User: The target is a HIT domain-containing protein from a Candidatus Saccharibacteria bacterium: METKNDGQDVVVLETQYWRASLVSDQRSLGRMFVTLLEHKESLSELNEAEFRDLLFVTKSLEGSLRETYQPTHFNWSCLMNNAVRDCQPTHVHWHLHPRYDREVIVNGETFIDGNDDKIPHHASPETLEIIRSDLVNNIPEDI

The starting antibody Fv, numbered sequentially along each chain: VH: QVQLVQSGAEVKKPGASVKVSCKASGYSIDKSTINWVRQAPGQGLEWMGLINTYLEIINYAQKLQGRVTMTTDTSTSTAYMELRSLRSDDTAVYYCARGKNDFYLKYWGQGTLVTVSS VL: DIQMTQSPSSLSASVGDRVTITCKASQNIDRRLGWYQQKPGKAPKRLIYSNYPDGSGVPSRFSGSGSGTEFTLTISNLQPEDFATYYCQQHSGNPWTFGQGTKLEIK

Here is the predicted structure of the unmutated complex.
């Protein structure tokens, strides 16, 4: 019987306007996409409610990551260049990269945040589910 | 720990109004989406609507439009659902509920029985 | 409105059995579906969200599956405390409709 990891998003958080999903490549442990649910092509198209909701999302995700894995800092980027290069419609999404100055072990897998020359670290489906579950459980109740 | 505590049971006559309260503890209510769900005796669950005052969102079930008002009071961490022009088929247990930063209703109030009888 | 049709509406089973409850949506709801258990006189309890187990006191014998329009709750090795009414709910479109419920009774 197939597990529930069937190639679908591994969702940590979905709010009114945003969905945060783990990326399979965990070279930066806790790496996520935070995607706007309604199709919009640039940040300037967002309304105030969508930005307020993003603030809530950032507090939720960073709080959970701090509690779970103790990263040193967070990089957020909204990058459209791949879609444009591939002649595809852009869509508002954020890359969230937690950064670390030490290795972290999850489910027997060792995660080392490296320099630009690091190869991808595709976490096993079992490890990815453990990461998802731990992050969900550590989302702050009061933000 | 997150708790939702609702006001006590009420008995009302047809045509009256009822206002059910839902007090939150263990979190700030102003950034939560609070759902209201009712259940008539022996029947299934019926979604009534939701409110999130931080996002300025209020959605009511269409069948209740014009009769229901959902509000929050952030200073007391309390959500309210008011249902007006009560009928006998509004007799139900009324629940407030919210997710854990999602829309899947994790935390439920204990329920408030509202009986509408002449 | 998105209609959520549960089947069966009731079912009898014995301790130790495996049962399945299905929920069909009238349109694609992706995985935006939750499963809830309710015992008489109590508020519903969340069991499954987006096919994930709740993780707080929900036994591993409960599992959810499905995407799009058809969803299944499976309960294996039934225990006495599992006899209750089960509801699905979608949150893909307003109103956030519930299925009509499935009453699971002990045989």
């Amino acid at each position: 019987m197939e597990t529930k990891n069937d190639g679908q998003d591994v969702v940590v958080l979905e709010t009114q306007y945003w969905r945060a999903s783990l990326v399979s490549d965990q070279r930066s442990l806790g790496r996520m996409f935070v995607t706007l649910l309604e199709h919009k092509e640039s940040l300037s198209e967002l309304n105030e409610a969508e930005f307020r909701d993003l603030l809530f999302v950032t507090k939720s995700l960073e709080g959970s990551l701090r509690e779970t894995y103790q990263p040193t800092h967070f990089n957020w980027s909204c990058l459209m260049n791949n879609a444009v290069r591939d002649c595809q419609p852009t869509h508002v999404h954020w890359h969230l990269h937690p950064r670390y100055d030490r290795e972290v072990i999850v489910n027997g897998e060792t995660f080392i945040d490296g320099n630009d020359d690091k190869i991808p670290h595709h976490a096993s489906p079992e490890t990815l589910e453990i990461i998802r579950s731990d992050l969900v459980n550590n989302i702050p109740e009061d933000i | 720990q997150v708790q939702l505590v609702q006001s006590g049971a009420e008995v009302k006559k047809p045509g009256a109004s009822v206002k059910v309260s839902c007090k939150a503890s263990g979190y700030s209510i102003d950034k939560s989406t609070i759902n209201w769900v009712r259940q008539a005796p022996g029947q299934g669950l019926e979604w009534m609507g939701l409110i999130n005052t931080y996002l300025e969102i209020i959605n009511y079930a269409q069948k209740l439009q014009g009769r229901v008002t959902m509000t929050t009071d952030t200073s007391t961490s309390t959500a309210y659902m008011e249902l007006r022009s009560l009928r006998s088929d509004d007799t139900a247990v009324y629940y407030c509920a919210r997710g854990k930063n999602d829309f899947y209703l994790k935390y439920w109030g204990q329920g408030t029985l509202v009986t509408v009888s002449s | 409105d998105i209609q959520m049709t549960q089947s069966p509406s009731s079912l009898s089973a014995s301790v130790g059995d495996r049962v399945t409850i299905t929920c069909k949506a009238s349109q694609n709801i992706d995985r935006r579906l939750g499963w809830y258990q309710q015992k008489p006189g109590k508020a519903p309890k969340r069991l499954i969200y987006s096919n994930y187990p709740d993780g707080s006191g929900v036994p591993s014998r409960f599992s959810g599956s499905g995407s799009g329009t058809e969803f299944t709750l499976t309960i294996s090795n039934l225990q006495p405390e599992d006899f209750a009414t089960y509801y699905c709910q979608q949150h893909s479109g307003n109103p956030w409709t519930f299925g009509q419920g499935t009453k699971l009774e002990i045989k």

Reply: All structures and binding outcomes here are computed predictions, not measurements.

User: What happens with VH E56M, VH Y107D and VL P53G?

Reply: Predicted affinity is far lower. In the parent, VH Glu56 forms a salt bridge with target Arg52, and VH Tyr107 hydrogen-bonds to target Glu141; VL Pro53 has no stable contact. Methionine lacks the charge, and aspartate may repel Glu141, but the variant's placement is too uncertain to tell.

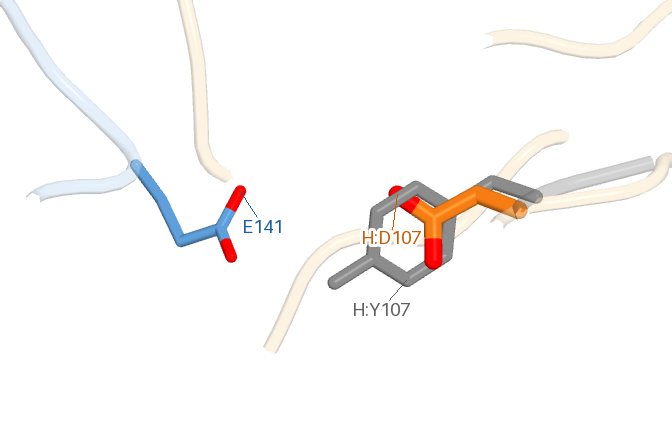
VH Y107D beside target Glu141, with the old side chain gray, the new one orange and target residues blue. Dashes in these pictures mark polar contacts in a single prediction; the text counts only contacts that most of the models share.

User: And VH L55P with VH I57D, in CDR-H2?

Reply: Predicted binding is greatly reduced. Both original side chains rest against target Gln16 and Tyr17, and VH Leu55 also meets target Arg52 and Asp53. No reliable complex emerges, perhaps because proline distorts the loop or aspartate adds charge to a nonpolar contact.

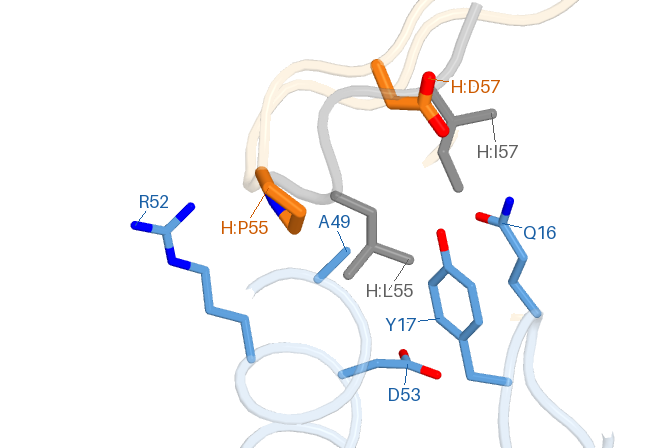
VH L55P and I57D near target Gln16, Tyr17, Arg52 and Asp53.

User: How about VH K100I, VL Y49E and VL N51Q?

Reply: This ranks far lower, with no dependable docking. VH Lys100 pairs with target Glu141 and hydrogen-bonds to the target's Val136 backbone, which an isoleucine side chain cannot do. The bond from VL Tyr49 to target Arg132 is also at stake, so the cause is unresolved.

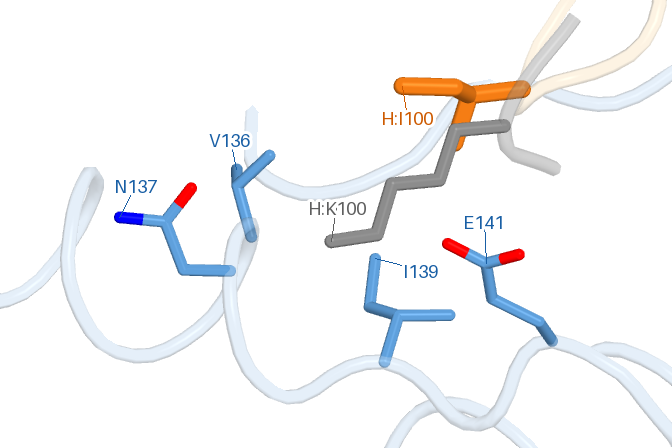
VH K100I near target Val136, Asn137 and Glu141.

User: What do VH Y107T and VL N51D do?

Reply: They are predicted to diminish binding sharply, leaving the arrangement uncertain. Threonine keeps a hydroxyl but is probably too short to reach target Glu141. VL Asn51 has no consistent target contact, though its replacement could still matter.

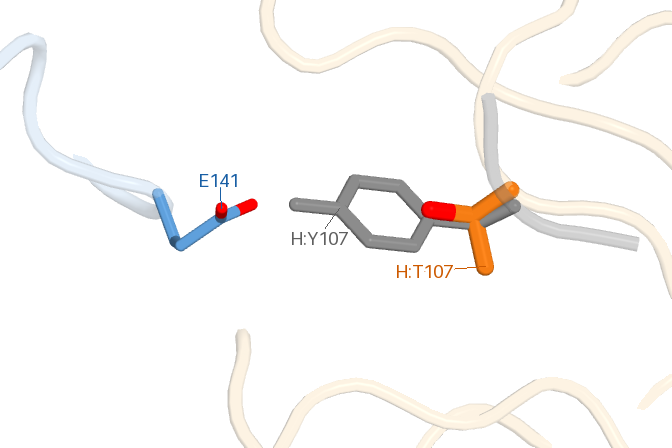
VH Y107T beside target Glu141.

User: Next come VH S28R, VH Y107E and VL Y52M.

Reply: The combination is predicted to be very harmful. In the parent, VH Ser28 makes a backbone hydrogen bond with target Asp142, and VL Tyr52 lies against target Glu129 and Arg132. Losing that ring, or placing an acid near target Glu141, could hurt, but the new contacts cannot be trusted.

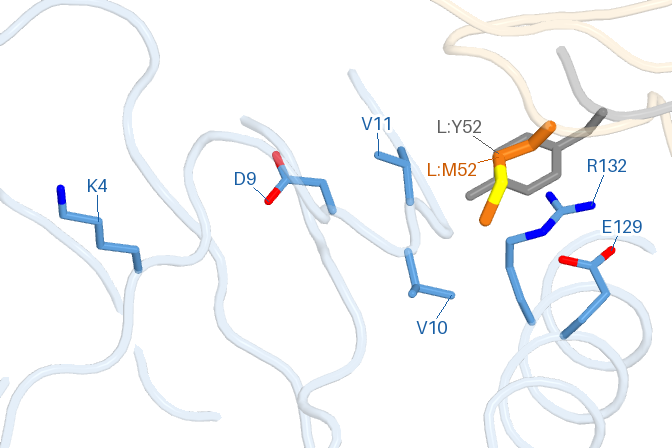
VL Y52M near target Val11, Glu129 and Arg132.

User: What about VL N51Y alone, in CDR-L2?

Reply: Predicted affinity is much lower, and the antibody finds no convincing position. Since the asparagine has no lasting target contact, the contacts do not explain this. The bulky ring might disturb its own loop.

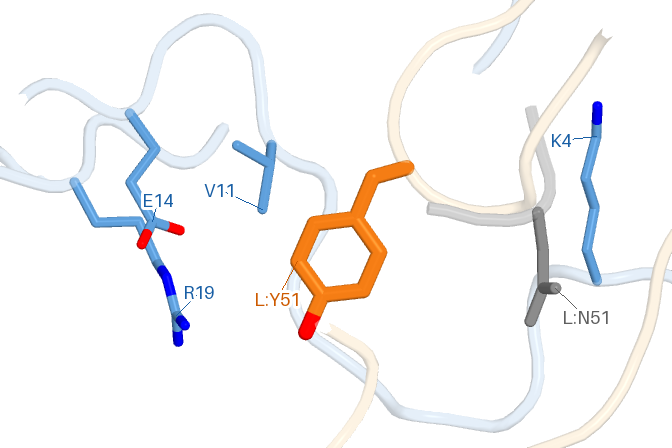
VL N51Y, laid onto the parent's pose, near target Val11, Glu14 and Arg19.

User: How does a round with VH L55F, VH K100R and VL R32H go?

Reply: It ranks far below the parent, without a reliable binding mode. Mostly neutral histidine would weaken the salt bridge from VL Arg32 to target Glu14, and phenylalanine might crowd the space around target Gln16. Arginine preserves the charge at VH 100. None is tested separately here.

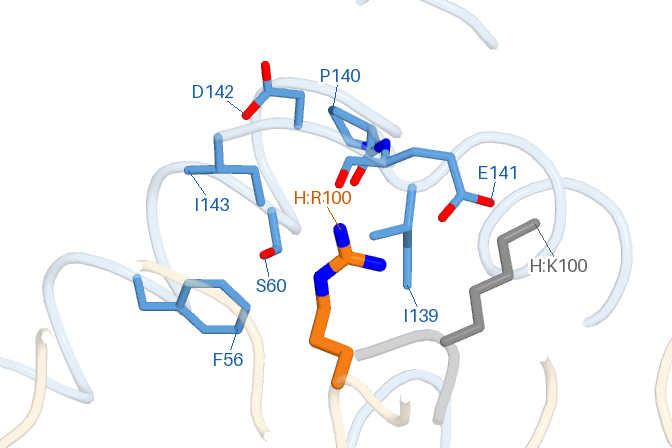
VH K100R, laid onto the parent's pose, near target Ile139, Pro140 and Glu141.

User: And VH Y27N, VH Y54W and VL R32L?

Reply: Predicted binding is severely reduced. The parent's VH Tyr27 leans on target Asp142, while VH Tyr54 sits against target Arg52 and hydrogen-bonds to its backbone. Both tyrosines go, along with the charge facing target Glu14. Any could matter, and the resulting complex is unclear.

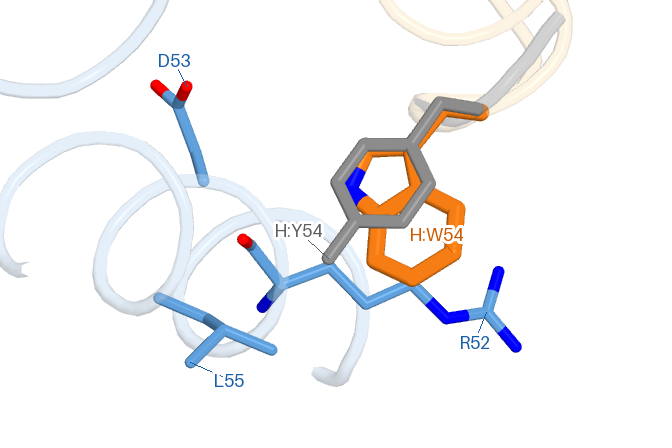
VH Y54W near target Arg52, Asp53 and Leu55.

User: What does VH I57N do by itself?

Reply: It is predicted to be strongly harmful. Isoleucine covers target Gln16 and Tyr17, whereas the asparagine variant has no credible docking. This suggests the spot prefers a nonpolar side chain, consistent with the earlier aspartate result.

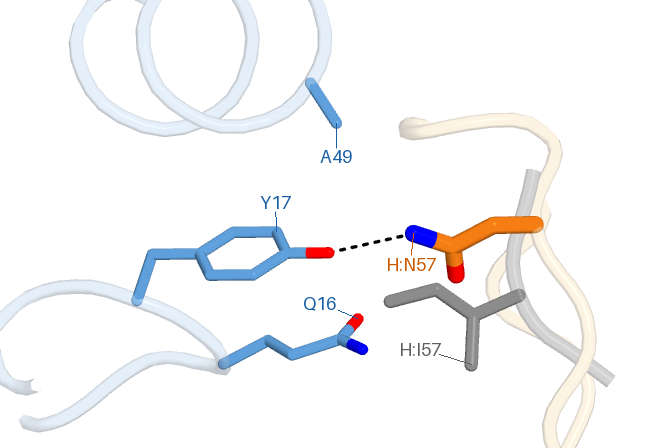
VH I57N near target Gln16, Tyr17 and Ala49.

User: And VL Y52W by itself?

Reply: Predicted affinity is far lower, with the placement in doubt. Tyrosine fits against target Glu129 and Arg132. Tryptophan is also aromatic, so its greater bulk or missing hydroxyl may be the problem.

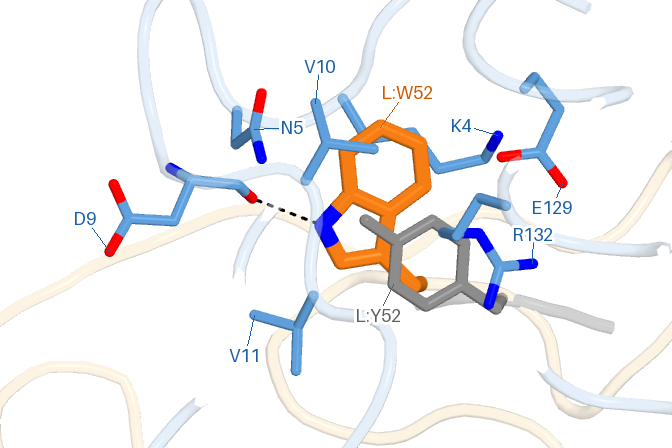
VL Y52W near target Val11, Glu129 and Arg132.

User: What follows from VH I57L, R98K and K100R?

Reply: Predicted binding is improved, and this becomes the parent. VH Arg100 keeps the salt bridge to target Glu141 and hydrogen-bonds to the target backbone at Asn137 and Ile139 as well as Val136. Its branched, donor-rich tip plausibly suits those carbonyls. VH Leu57 keeps target Gln16 but loses Tyr17, and VH Lys98 gives up a marginal touch on target Glu141. Elsewhere, VH Ser28 and Asn101 gain hydrogen bonds to target Asp142 and Ser60, respectively. No replacement earns sole credit, and K100R also appears in an earlier, much lower-ranked variant.

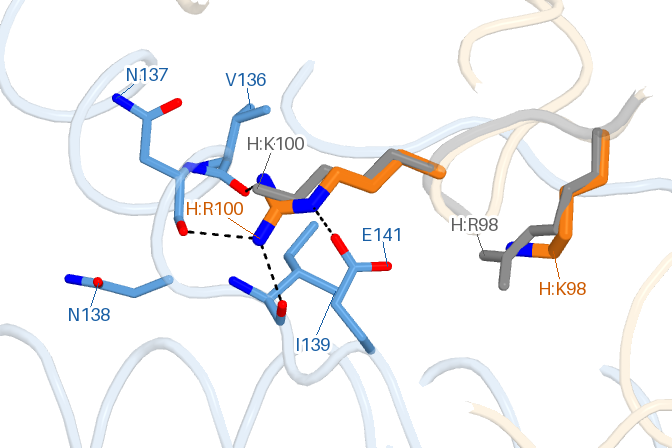
VH K100R and R98K near target Val136, Asn137, Ile139 and Glu141.

User: What about VH F103P, in CDR-H3?

Reply: It is predicted to be helpful and is carried forward. Phenylalanine touches target Thr15 and Gln16, proline only Thr15, and the bonds from VH Ser28 to target Asp142 and VH Asn101 to target Ser60 disappear. These losses do not explain the gain; proline may stiffen the loop in a useful shape.

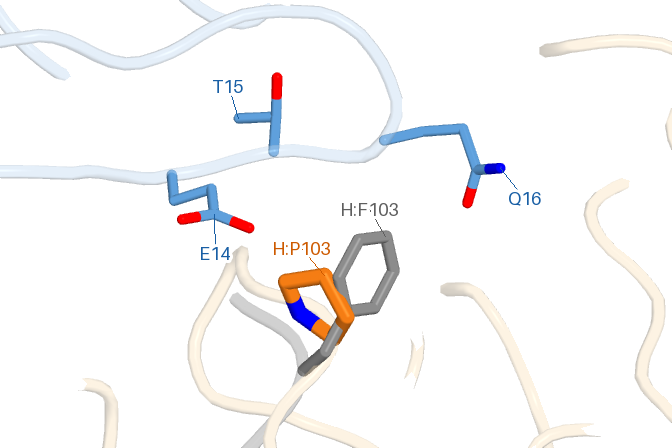
VH F103P near target Glu14, Thr15 and Gln16.

User: How do VH Y107L and VL D30L fare?

Reply: Predicted affinity is lower, so the parent stays. VH Leu107 loses hold of target Glu141, and VL Leu30 trades a salt bridge with target Arg19 for contact with target Lys4. VH Arg100 also drops its bond to target Asn137. New hydrogen bonds from VL Arg31 to target Asp6 and Gly7 apparently do not compensate.

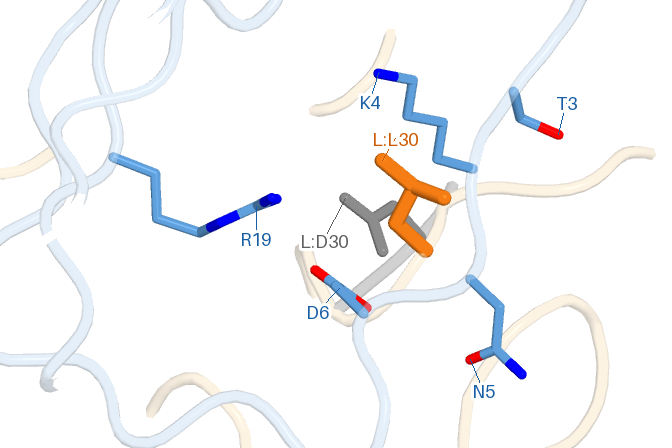
VL D30L near target Lys4, Asp6 and Arg19.

User: And VH S32Y with VL G55L?

Reply: The pair is predicted to boost binding and is kept. Neither small original residue engages the target consistently. In CDR-H1, Tyr32 now meets target Phe56 and hydrogen-bonds to the target backbone at Glu141 and Ile143. In CDR-L2, Leu55 settles against target Ser133, Val136 and Asn137. Both seem to fill unused space, though their shares are unknown. VH Ser28 and Asn101 regain their bonds to target Asp142 and Ser60, while VH Lys31 and Pro103 lose contact.

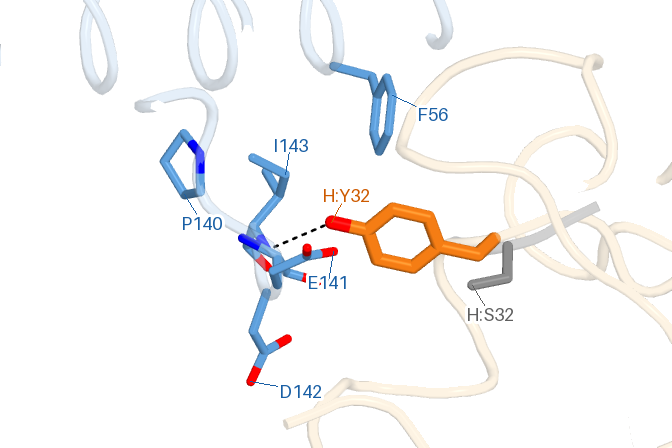
VH S32Y near target Phe56, Glu141 and Ile143.

User: Which design is best overall?

Reply: This last one ranks far higher than the start, with a confidently predicted interface. It carries VH S32Y, I57L, R98K, K100R and F103P, plus VL G55L: VH: QVQLVQSGAEVKKPGASVKVSCKASGYSIDKYTINWVRQAPGQGLEWMGLINTYLELINYAQKLQGRVTMTTDTSTSTAYMELRSLRSDDTAVYYCAKGRNDPYLKYWGQGTLVTVSS VL: DIQMTQSPSSLSASVGDRVTITCKASQNIDRRLGWYQQKPGKAPKRLIYSNYPDLSGVPSRFSGSGSGTEFTLTISNLQPEDFATYYCQQHSGNPWTFGQGTKLEIK

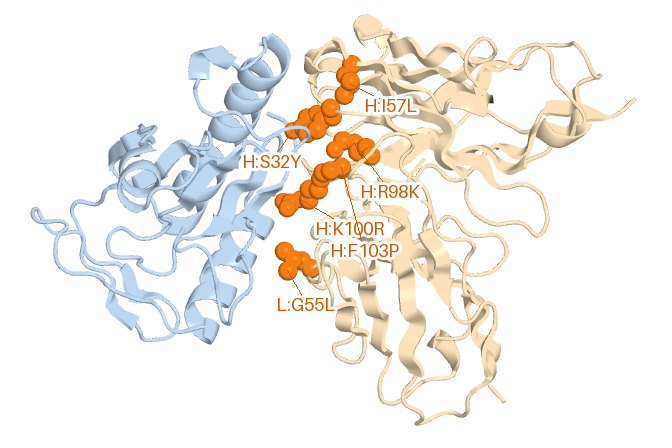
The final complex, with the target pale blue, the antibody pale orange and changed side chains as orange spheres.

User: What does this target want from a binder?

Reply: The predictions favor hydrogen-bond donors along the target's C-terminal stretch, Val136 to Ile143, supplied by VH Arg100, Tyr32 and Tyr107. They favor nonpolar side chains at VH 55 and 57 against target Gln16, and at VL 55 against target Val136. The best design also keeps VH Tyr54 by target Arg52, VL Tyr49 and Tyr52 by target Arg132, and complementary charges: VH Glu56 with target Arg52, VL Asp30 with target Arg19, and VL Arg32 with target Glu14.

The clearest things to avoid are asparagine at VH 57, tyrosine at VL 51 and tryptophan at VL 52, each predicted to be very harmful alone. Replacing VH Tyr107 or removing a salt bridge also looks unfavorable, although those changes always come with others.